# An antibody Fv against a Microbacterium heavy-metal-associated domain

The binder covers a largely helical surface of its target, a heavy-metal-associated domain-containing protein from Microbacterium. The patch mixes charged side chains with histidines and small residues, and extends into neighboring loops and a strand. All structures and binding effects described here are computed rather than measured, and they could be mistaken.

Target sequence: MSQFTFEVTGMTCEHCEHAVGSELSRLPGVQNVAADAATGRVSVTHDLPVDRSSWEAAVSEAGYKVGSWPVSHDA

Starting Fv: VH: EVQLQQPGPVLVKPGASVRMSCKASGYTFTSYYMNWVKQSHGKSLEWIGIISPKLGLAKYNQKFKGKATLTVDTSSSTAYMELNSLTSEDSAVYYCTREPSRRETGPYIDYWGQGTSVTVSS VL: DVVLTQTPLSLPVNIGDQASISCKSTKSLLYSKSINYLDWYLQKPGQSPQLLIYLASNRYSGVPDRFSGSGSGTDFTLKISRVEAEDLGVYYCFQSLVIFTFGSGTKLEIK

Computed backbone of the complex, before any changes:
């Protein structure tokens, strides 16, 4: 079980946080999602390798955009 | 207008597999997730898993990993669930349910199929 | 795992009575500060479940206003102000915050 944090642009409200969390939670390997509209940060708890393409698709389906992916793993 | 058509009752032998369909109509199939739910007699409803018709990716309740396999055929707007190695504990009604893939504040499950009754008996 | 416990398991009523059904969650279903991921379904005899209330307190389209949902966090209530014959069946709460879970069910039936 690992946690990965990345940026999502355009989240301005609690509904935005829910939309992003909901879409990511439908993906295999995603166990928990914490989206924070105030910081634009999304933290995903996962038990499969990070799949950038499917995670980007989920964020896009929610109506938002991944800002940048971290270049290295942070704790 | 929205319909999720499921087959009628199925009688199967222990150890066999069954594949049931859920044919969707009245909406854009790839714009909604499809969930599957088990209802055993005398038990609560249990979520089995979800499939994205757009991505072809399925996520399963841990209890049903290895038991259930979810697939879709987007050309026929049909979702499928296969249950393998059937035992009497698999006897239940199985529902397909529709879930919006783009949501703001709406419900997670808005339509249910009528259910397929599976009876596992020798 | 999130467990949803409903009380009572059986609720006998007369037509016209007020009814109240409780759903308690082992984990808070409140997201962020204002959104509770708790829905209510009714399953009438011989039918599939139908949605009544979503996100704790919002009535789904076509649901009569005698149905109301309330609560937050771990404690939720469904109320029916005047029970009608068409309201009889089994009521389920459902959470969608942490992998989906259904409640144990409450059977609303005539005394």
């Amino acid at each position: 079980m690992s946690q990965f944090t990345f940026e999502v642009t355009g989240m301005t409200c609690e509904h935005c946080e829910h939309a992003v969390g909901s879409e990511l939670s439908r993906l295999p390997g995603v166990q928990n999602v914490a989206a924070d509209a105030a910081t634009g940060r999304v933290s995903v708890t996962h038990d499969l390798p990070v799949d950038r393409s499917s995670w980007e698709a989920a964020v896009s389906e929610a109506g938002y955009k991944v800002g940048s992916w971290p270049v290295s793993h942070d704790a | 207008e929205v319909q999720l058509q499921q087959p009628g009752p199925v009688l199967v032998k222990p150890g066999a597999s069954v594949r049931m369909s859920c044919k969707a109509s009245g909406y854009t199939f790839t714009s909604y997730y499809m969930n599957w739910v088990k209802q055993s007699h005398g038990k609560s409803l249990e979520w089995i898993g979800i499939i994205s018709p757009k991505l072809g990716l399925a996520k399963y309740n841990q209890k049903f990993k290895g038991k259930a396999t979810l697939t879709v055929d987007t050309s026929s707007s049909t979702a499928y669930m296969e249950l393998n190695s059937l035992t009497s504990e698999d006897s239940a009604v199985y529902y397909c349910t529709r879930e919006p893939s783009r949501r703001e504040t709406g419900p997670y499950i808005d339509y249910w199929g009528q259910g397929t009754s599976v009876t596992v008996s020798s | 795992d999130v467990v949803l416990t409903q009380t009572p398991l059986s609720l006998p009523v007369n037509i016209g009575d007020q009814a109240s059904i409780s759903c308690k969650s082992t984990k808070s279903l409140l997201y962020s500060k204002s959104i509770n991921y708790l829905d209510w379904y009714l399953q009438k005899p011989g039918q599939s479940p139908q949605l009544l209330i979503y996100l704790a307190s919002n009535r789904y389209s076509g649901v009569p206003d005698r149905f109301s949902g309330s609560g937050s966090g771990t404690d939720f209530t469904l109320k029916i102000s005047r029970v009608e014959a068409e309201d009889l069946g089994v009521y389920y709460c459902f959470q969608s915050l942490v992998i989906f879970t259904f409640g144990s069910g409450t059977k609303l039936e005539i005394k």

Residues are numbered sequentially along each chain, and binder residues are labeled heavy or light. Each variant is built on the running best, initially the starting Fv, and compared with it.

## 1. Heavy Y33R

Heavy Tyr33, in CDR-H1, hydrogen-bonds to target Glu23 and lies against Glu23 and Arg26. If the binder takes on Y33R, its engagement with the target will likely be severely impaired.

No reliable complex emerges. Arginine could in principle pair with the glutamate, but it probably loses more by removing the ring and placing positive charge beside target Arg26. Tyrosine stays.

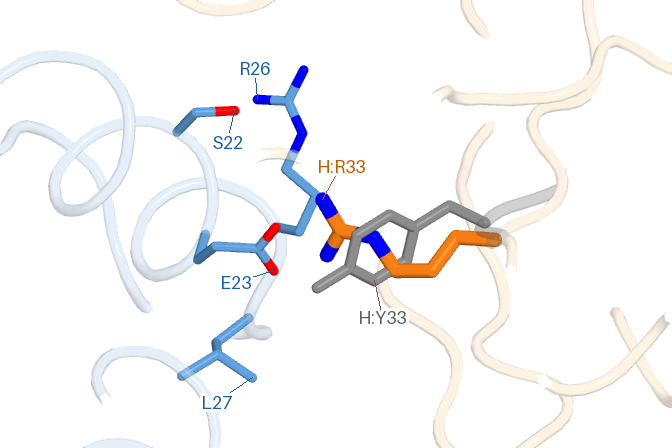
Heavy Y33R overlaid on the earlier pose near target Glu23 and Arg26, with the old side chain gray, the new one orange and target residues blue. Dashes in these pictures mark polar contacts in a single prediction; only those that persist from model to model count as bonds in the text.

## 2. Heavy Y108Q

Heavy Tyr108, in CDR-H3, hydrogen-bonds to target His18 and Ser22 and rests against Arg26. On assessment, Y108Q seems to hurt predicted binding.

The variant's placement is uncertain. Glutamine can form hydrogen bonds, but it may lack the reach and broad, rigid surface that the ring supplies. The edit is dropped.

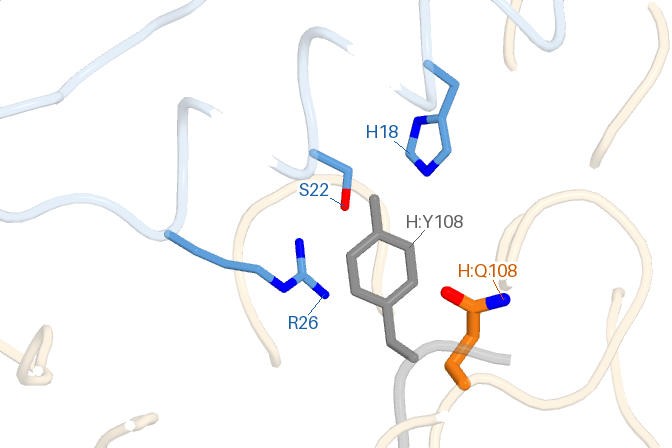
Heavy Y108Q with target His18, Ser22 and Arg26.

## 3. Light Y31L

Light Tyr31, in CDR-L1, leans on target Glu17. Following Y31L, the target is expected to be bound about as well as by the running best.

Leucine makes no lasting contact, which suggests that the ring's packing contributes little. With nothing gained, the starting design stands.

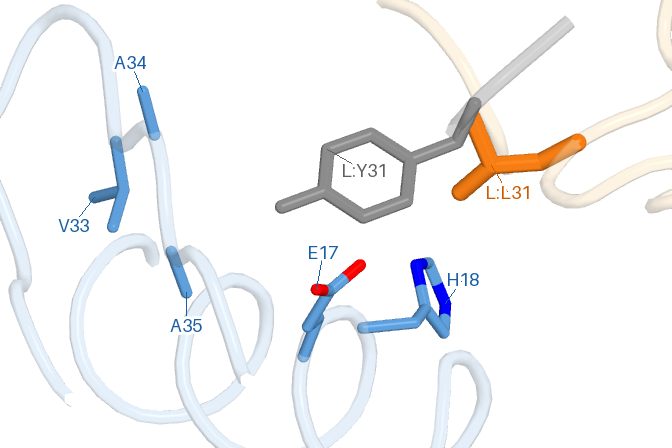
Light Y31L with target Glu17, His18 and Val33 to Ala35.

## 4. Heavy L55T

Heavy Leu55, in CDR-H2, only grazes target Leu27 and Ala57. With L55T in place, modelled binding is far weaker than for the running best.

The complex no longer has a convincing arrangement. Such faint contacts do not explain the loss, although a polar, β-branched threonine might disturb the loop. Leucine is retained.

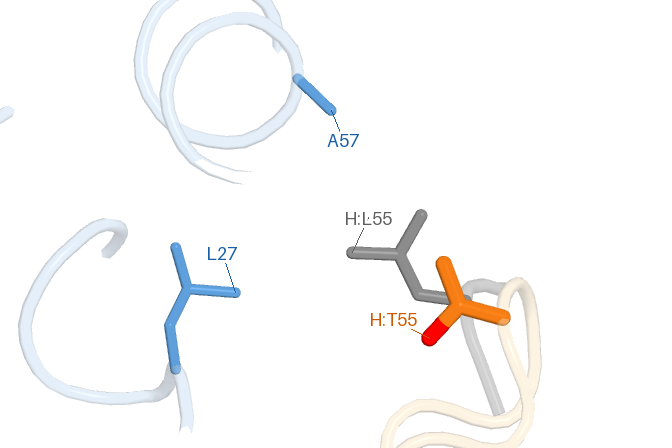
Heavy L55T overlaid on the earlier pose near target Leu27 and Ala57.

## 5. Heavy P107Y, light S96T and light V98I

Heavy Pro107, in CDR-H3, and light Ser96 and Val98, in CDR-L3, have no persistent contact with the target. Together, P107Y, S96T and V98I greatly boost predicted binding.

Heavy Tyr107 lies along target His18, Ala19, Ser22 and Glu23, hydrogen-bonding to Glu23. Light Thr96 brushes target Arg26, while light Ile98 just reaches Gln31 and Asn32.

The pose also shifts. Heavy Arg103 gains packing and a hydrogen bond with target Tyr64, and light Tyr31 bonds to the backbone of target Glu17. Heavy Arg102 loses its backbone bond to target Glu23, and heavy Tyr108 its bonds to His18 and Ser22.

A ring covering small helix residues is a plausible source of the gain, but no edit is tested alone. All three are carried forward in the new running best.

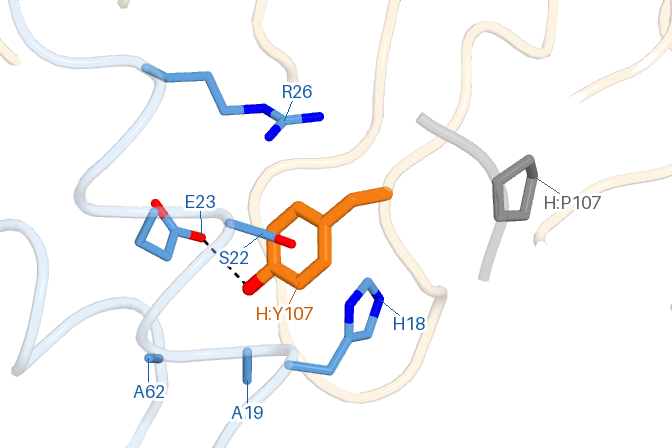
Heavy P107Y, with the old binder overlaid on the new pose, beside target His18, Ala19, Ser22 and Glu23.

## 6. Heavy L55I, light K33N and light I35N

Heavy Leu55 now sits against target Ala57. In CDR-L1, light Lys33 and Ile35 make backbone hydrogen bonds to target Glu14, and Ile35 also packs against Glu14 and His18. If the binder takes on L55I, K33N and I35N, its engagement will likely be greatly impaired.

No dependable pose is found. Isoleucine shares threonine's β-branching, while asparagine at light 35 removes nonpolar surface. Either could matter, but the effects cannot be separated. None is kept.

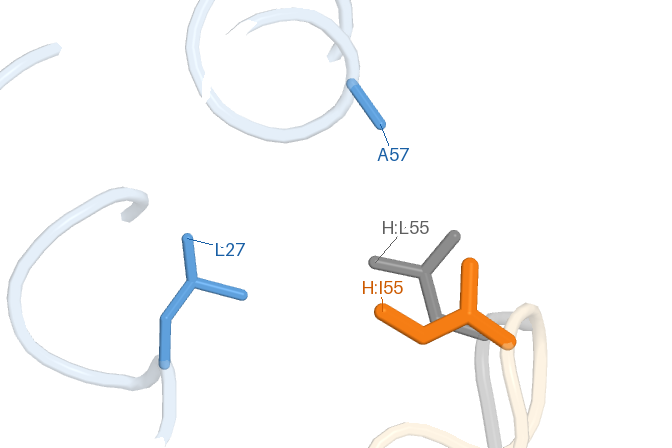
Heavy L55I overlaid on the earlier pose near target Leu27 and Ala57.

## 7. Heavy I50F

Heavy Ile50, in CDR-H2, packs against target Arg26. At first assessment, I50F seems to hurt predicted binding badly.

The binder cannot be placed with confidence. The space beside the arginine may require a closely matched shape that a broad ring does not provide. Isoleucine stays.

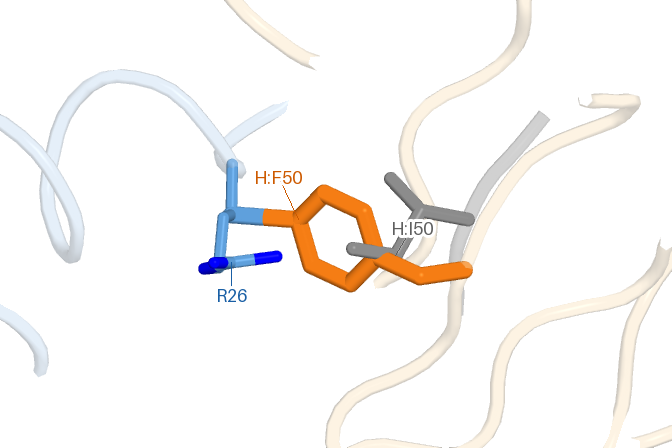
Heavy I50F beside target Arg26.

## 8. Heavy L57M, A58S and E99D

In CDR-H2, heavy Leu57 rests on target Pro28, which heavy Ala58 skims. Heavy Glu99, in CDR-H3, forms a salt bridge with target Arg26. Following L57M, A58S and E99D, the target is expected to be bound far less well than by the running best.

The model offers no trustworthy pose. Aspartate keeps the charge but is a methylene shorter, and so might strain the salt bridge. The other edits could equally contribute, and all are discarded.

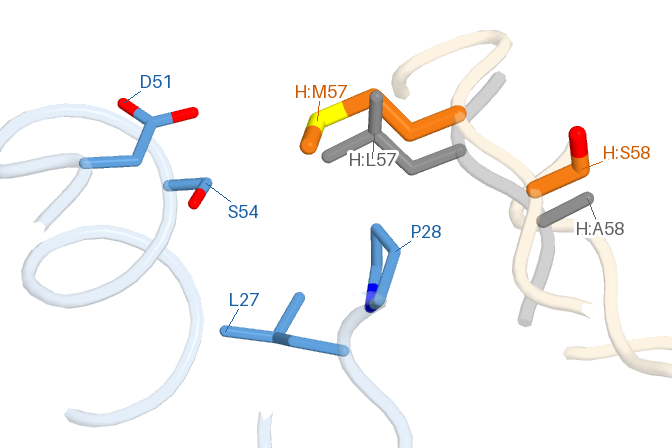
Heavy L57M and A58S overlaid on the earlier pose near target Leu27, Pro28, Asp51 and Ser54.

## 9. Heavy R103E

Heavy Arg103, in CDR-H3, touches target Ala19, Ala62 and Tyr64, hydrogen-bonding to the tyrosine. With R103E in place, computed binding is about the same as for the running best.

Glutamate makes no stable contact, but neighboring heavy Arg102 gains packing and a salt bridge with target Glu61. This exchange may offset the loss. The running best keeps Arg103.

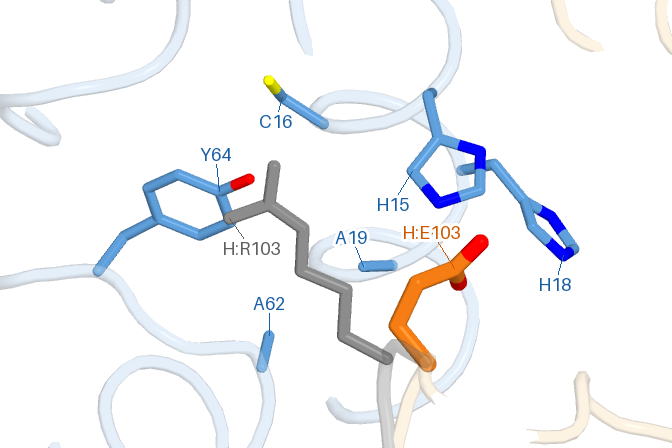
Heavy R103E with target residues including Ala19, Ala62 and Tyr64.

## 10. Heavy E99G

Here the salt bridge partner of target Arg26, heavy Glu99, changes alone. The predicted effect of E99G is to reduce binding sharply.

No well-defined complex results. Glycine removes the carboxylate and loosens the backbone. Considered alongside the aspartate variant, this suggests a need for negative charge at the right distance. Glutamate remains.

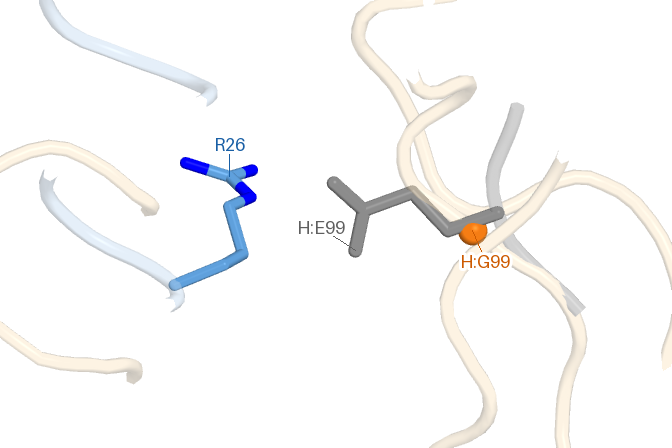
Heavy E99G overlaid on the earlier pose beside target Arg26.

## 11. Heavy I50S

Heavy Ile50, which lies against target Arg26, now becomes small and polar. If the binder takes on I50S, its engagement will likely be strongly impaired.

The pose is again unresolved. Serine probably leaves a gap where phenylalanine crowds the site, pointing to a preference for a medium-sized aliphatic residue. The edit is set aside.

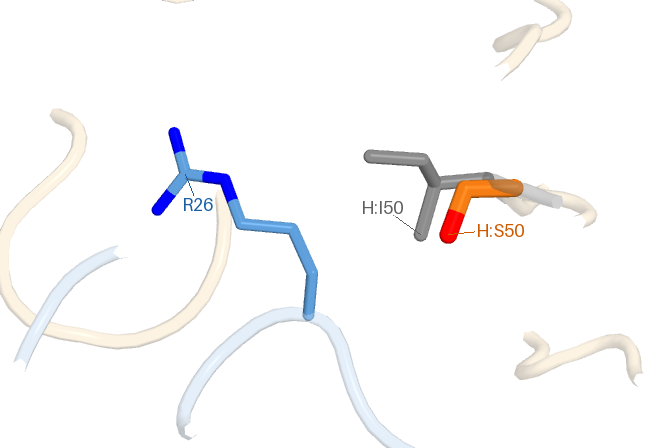
Heavy I50S overlaid on the earlier pose beside target Arg26.

## 12. Heavy Y107D, light S34F and light I35N

Heavy Tyr107 covers the target helix from His18 to Glu23. Light Ser34 hydrogen-bonds to target Glu14 through backbone and side chain, while light Ile35 bonds to Glu14 and packs against it and His18. Assessed together, Y107D, S34F and I35N seem to hurt predicted binding considerably.

There is no credible pose to inspect. Aspartate removes the ring and may repel target Glu23, while the light edits remove a hydroxyl and a nonpolar contact. Their shares of the loss are unknown, and none is adopted.

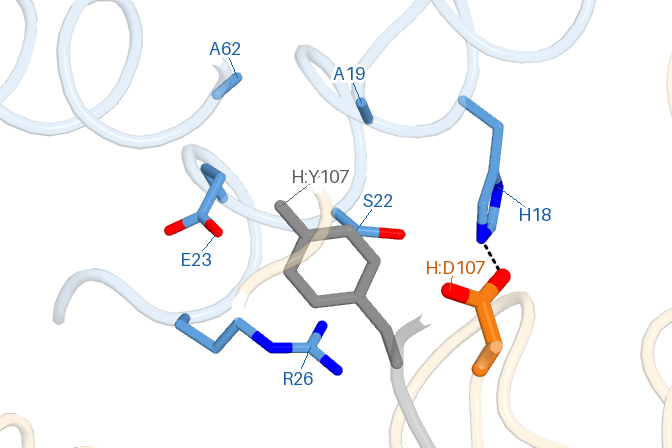
Heavy Y107D with target residues including His18, Ala19, Ser22 and Glu23.

## 13. Light I99N

Light Ile99, in CDR-L3, makes only glancing contact with target Gln31. Following I99N, the target is expected to be bound better than by the running best.

Asparagine hydrogen-bonds to Gln31. An amide can both donate and accept such bonds, so it probably suits this polar strand residue better than a hydrocarbon does. The variant becomes the running best.

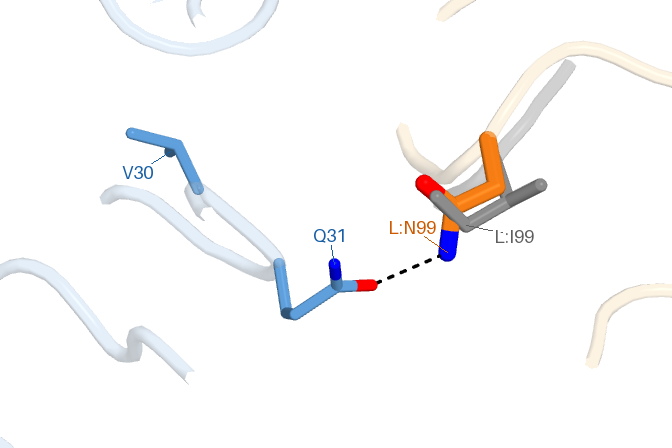
Light I99N with target Val30 and Gln31.

## 14. Heavy Y107L, light K33N and light S34G

Heavy Tyr107 lines the helix and bonds to target Glu23, while light Lys33 and Ser34 hold target Glu14. With Y107L, K33N and S34G in place, predicted binding is much weaker than for the running best.

The binder finds no assured position. Leucine cannot make tyrosine's hydrogen bond, and glycine loses serine's hydroxyl and may loosen CDR-L1. Again no single cause can be assigned, and the edits are dropped.

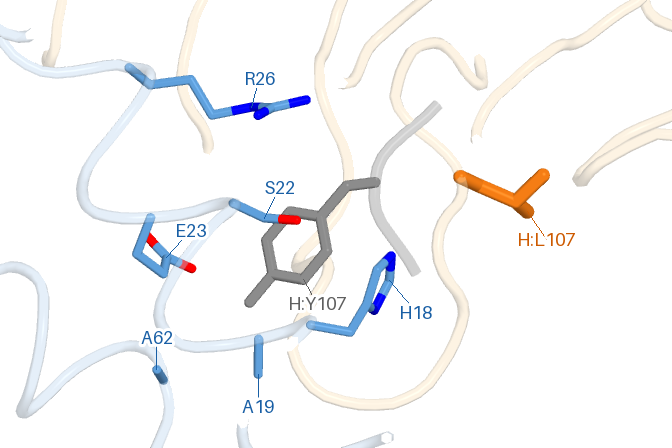
Heavy Y107L overlaid on the earlier pose near target His18, Ala19, Ser22 and Glu23.

## 15. Light N36S

Light Asn36, in CDR-L1, has no sustained contact with the target. In essence, N36S leaves modelled binding as it was.

Serine also stays clear of the target, so the exchange of small polar residues probably goes unfelt at the interface. The running best is unchanged.

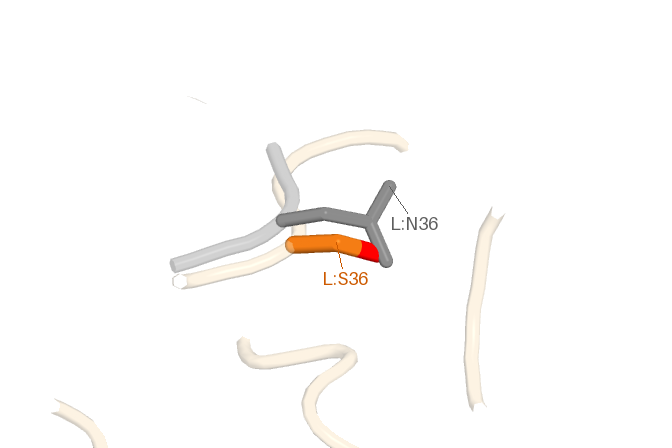
Light N36S, with no target residue near enough to be drawn.

## 16. Heavy A58L

Heavy Ala58 lies just within reach of target Pro28. If the binder takes on A58L, its engagement will likely be impaired.

Leucine touches the proline just as faintly. Meanwhile, heavy Leu57 trades target Pro28 for Ser54, and light Tyr31 loses its bond to the target Glu17 backbone. The added bulk may shift CDR-H2 without contributing useful contact. Alanine stays.

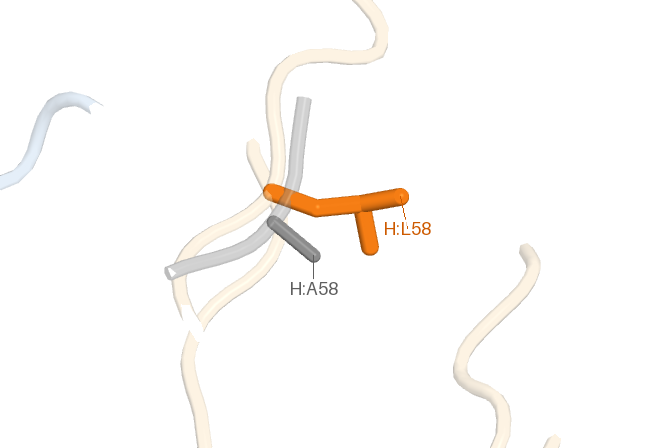
Heavy A58L, with no target residue close enough to be drawn.

## 17. Light Y37M

Light Tyr37, in CDR-L1, packs against target His18 and hydrogen-bonds to its backbone and side chain. On assessment, Y37M seems to help predicted binding.

Methionine keeps only the packing. Light Ile35 gains contact with target His15 but loses its backbone bond to Glu14. A flexible side chain may fit the histidine more comfortably, although the contacts alone do not explain the gain. This variant becomes the running best.

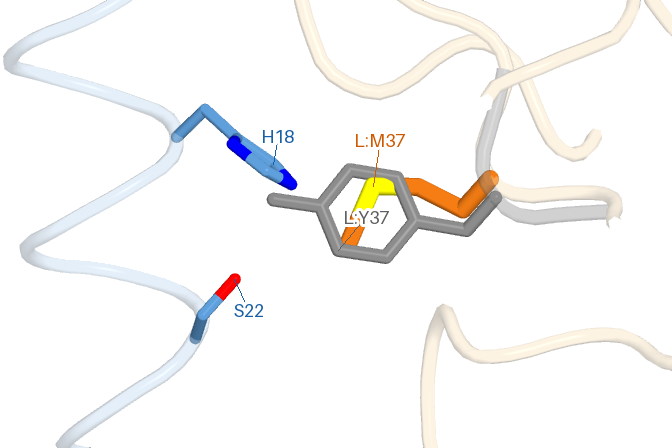
Light Y37M with target His18 and Ser22.

## 18. Light Y31S

Light Tyr31 now bonds to the backbones of target Glu17 and Ala35 and lies against Glu17 and His18. Following Y31S, the target is expected to be bound about as well as by the running best.

Serine hydrogen-bonds to target His18. Light Lys27 gains a bond to target Asn32, and light Thr96 and Leu97 gain backbone bonds to target Arg26 and Ser25, respectively. Light Leu55 loses contact with target His18. These changes may balance, and, as with leucine, the ring appears dispensable. The edit is not carried forward.

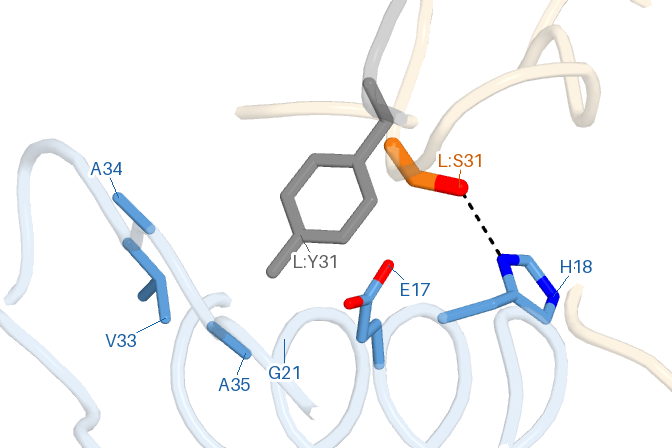
Light Y31S with target Glu17, His18, Gly21 and Val33 to Ala35.

## The resulting design

The overall best is variant 17, carrying heavy P107Y and light Y37M, S96T, V98I and I99N. Its interface is modelled with confidence, and it is predicted to bind far better than the starting Fv.

Final Fv: VH: EVQLQQPGPVLVKPGASVRMSCKASGYTFTSYYMNWVKQSHGKSLEWIGIISPKLGLAKYNQKFKGKATLTVDTSSSTAYMELNSLTSEDSAVYYCTREPSRRETGYYIDYWGQGTSVTVSS VL: DVVLTQTPLSLPVNIGDQASISCKSTKSLLYSKSINMLDWYLQKPGQSPQLLIYLASNRYSGVPDRFSGSGSGTDFTLKISRVEAEDLGVYYCFQTLINFTFGSGTKLEIK

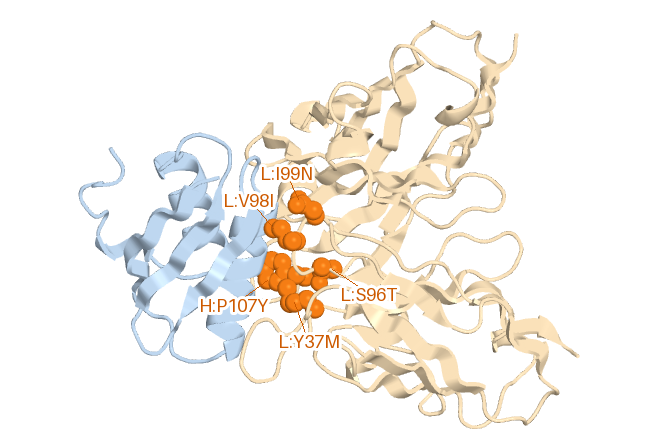
The final complex, with the target pale blue, the binder pale orange and side chains that differ from the start as orange spheres.

## What this target wants from a binder

The predictions favor surrounding target Arg26 with a glutamate at heavy 99, a medium-sized aliphatic residue at heavy 50 and a tyrosine at heavy 33 that also bonds to target Glu23. They favor tyrosine along the helix at heavy 107 and preserving the CDR-L1 contacts with target Glu14, although both conclusions rest on combined edits. An amide at light 99 suits target Gln31, and methionine at light 37 suits target His18.

Heavy Lys54, paired with target Glu61, heavy Lys59, bonded to the backbones of target Ser25 and Val30, and light Phe100, against target Arg26, persist but are untested. Light 31, light 36 and heavy 103 tolerate the substitutions tried.

The predictions argue against adding positive charge at heavy 33, removing the acid at heavy 99, resizing heavy 50 or enlarging heavy 58. They also favor keeping heavy Leu55 and, on evidence from the starting pose, heavy Tyr108.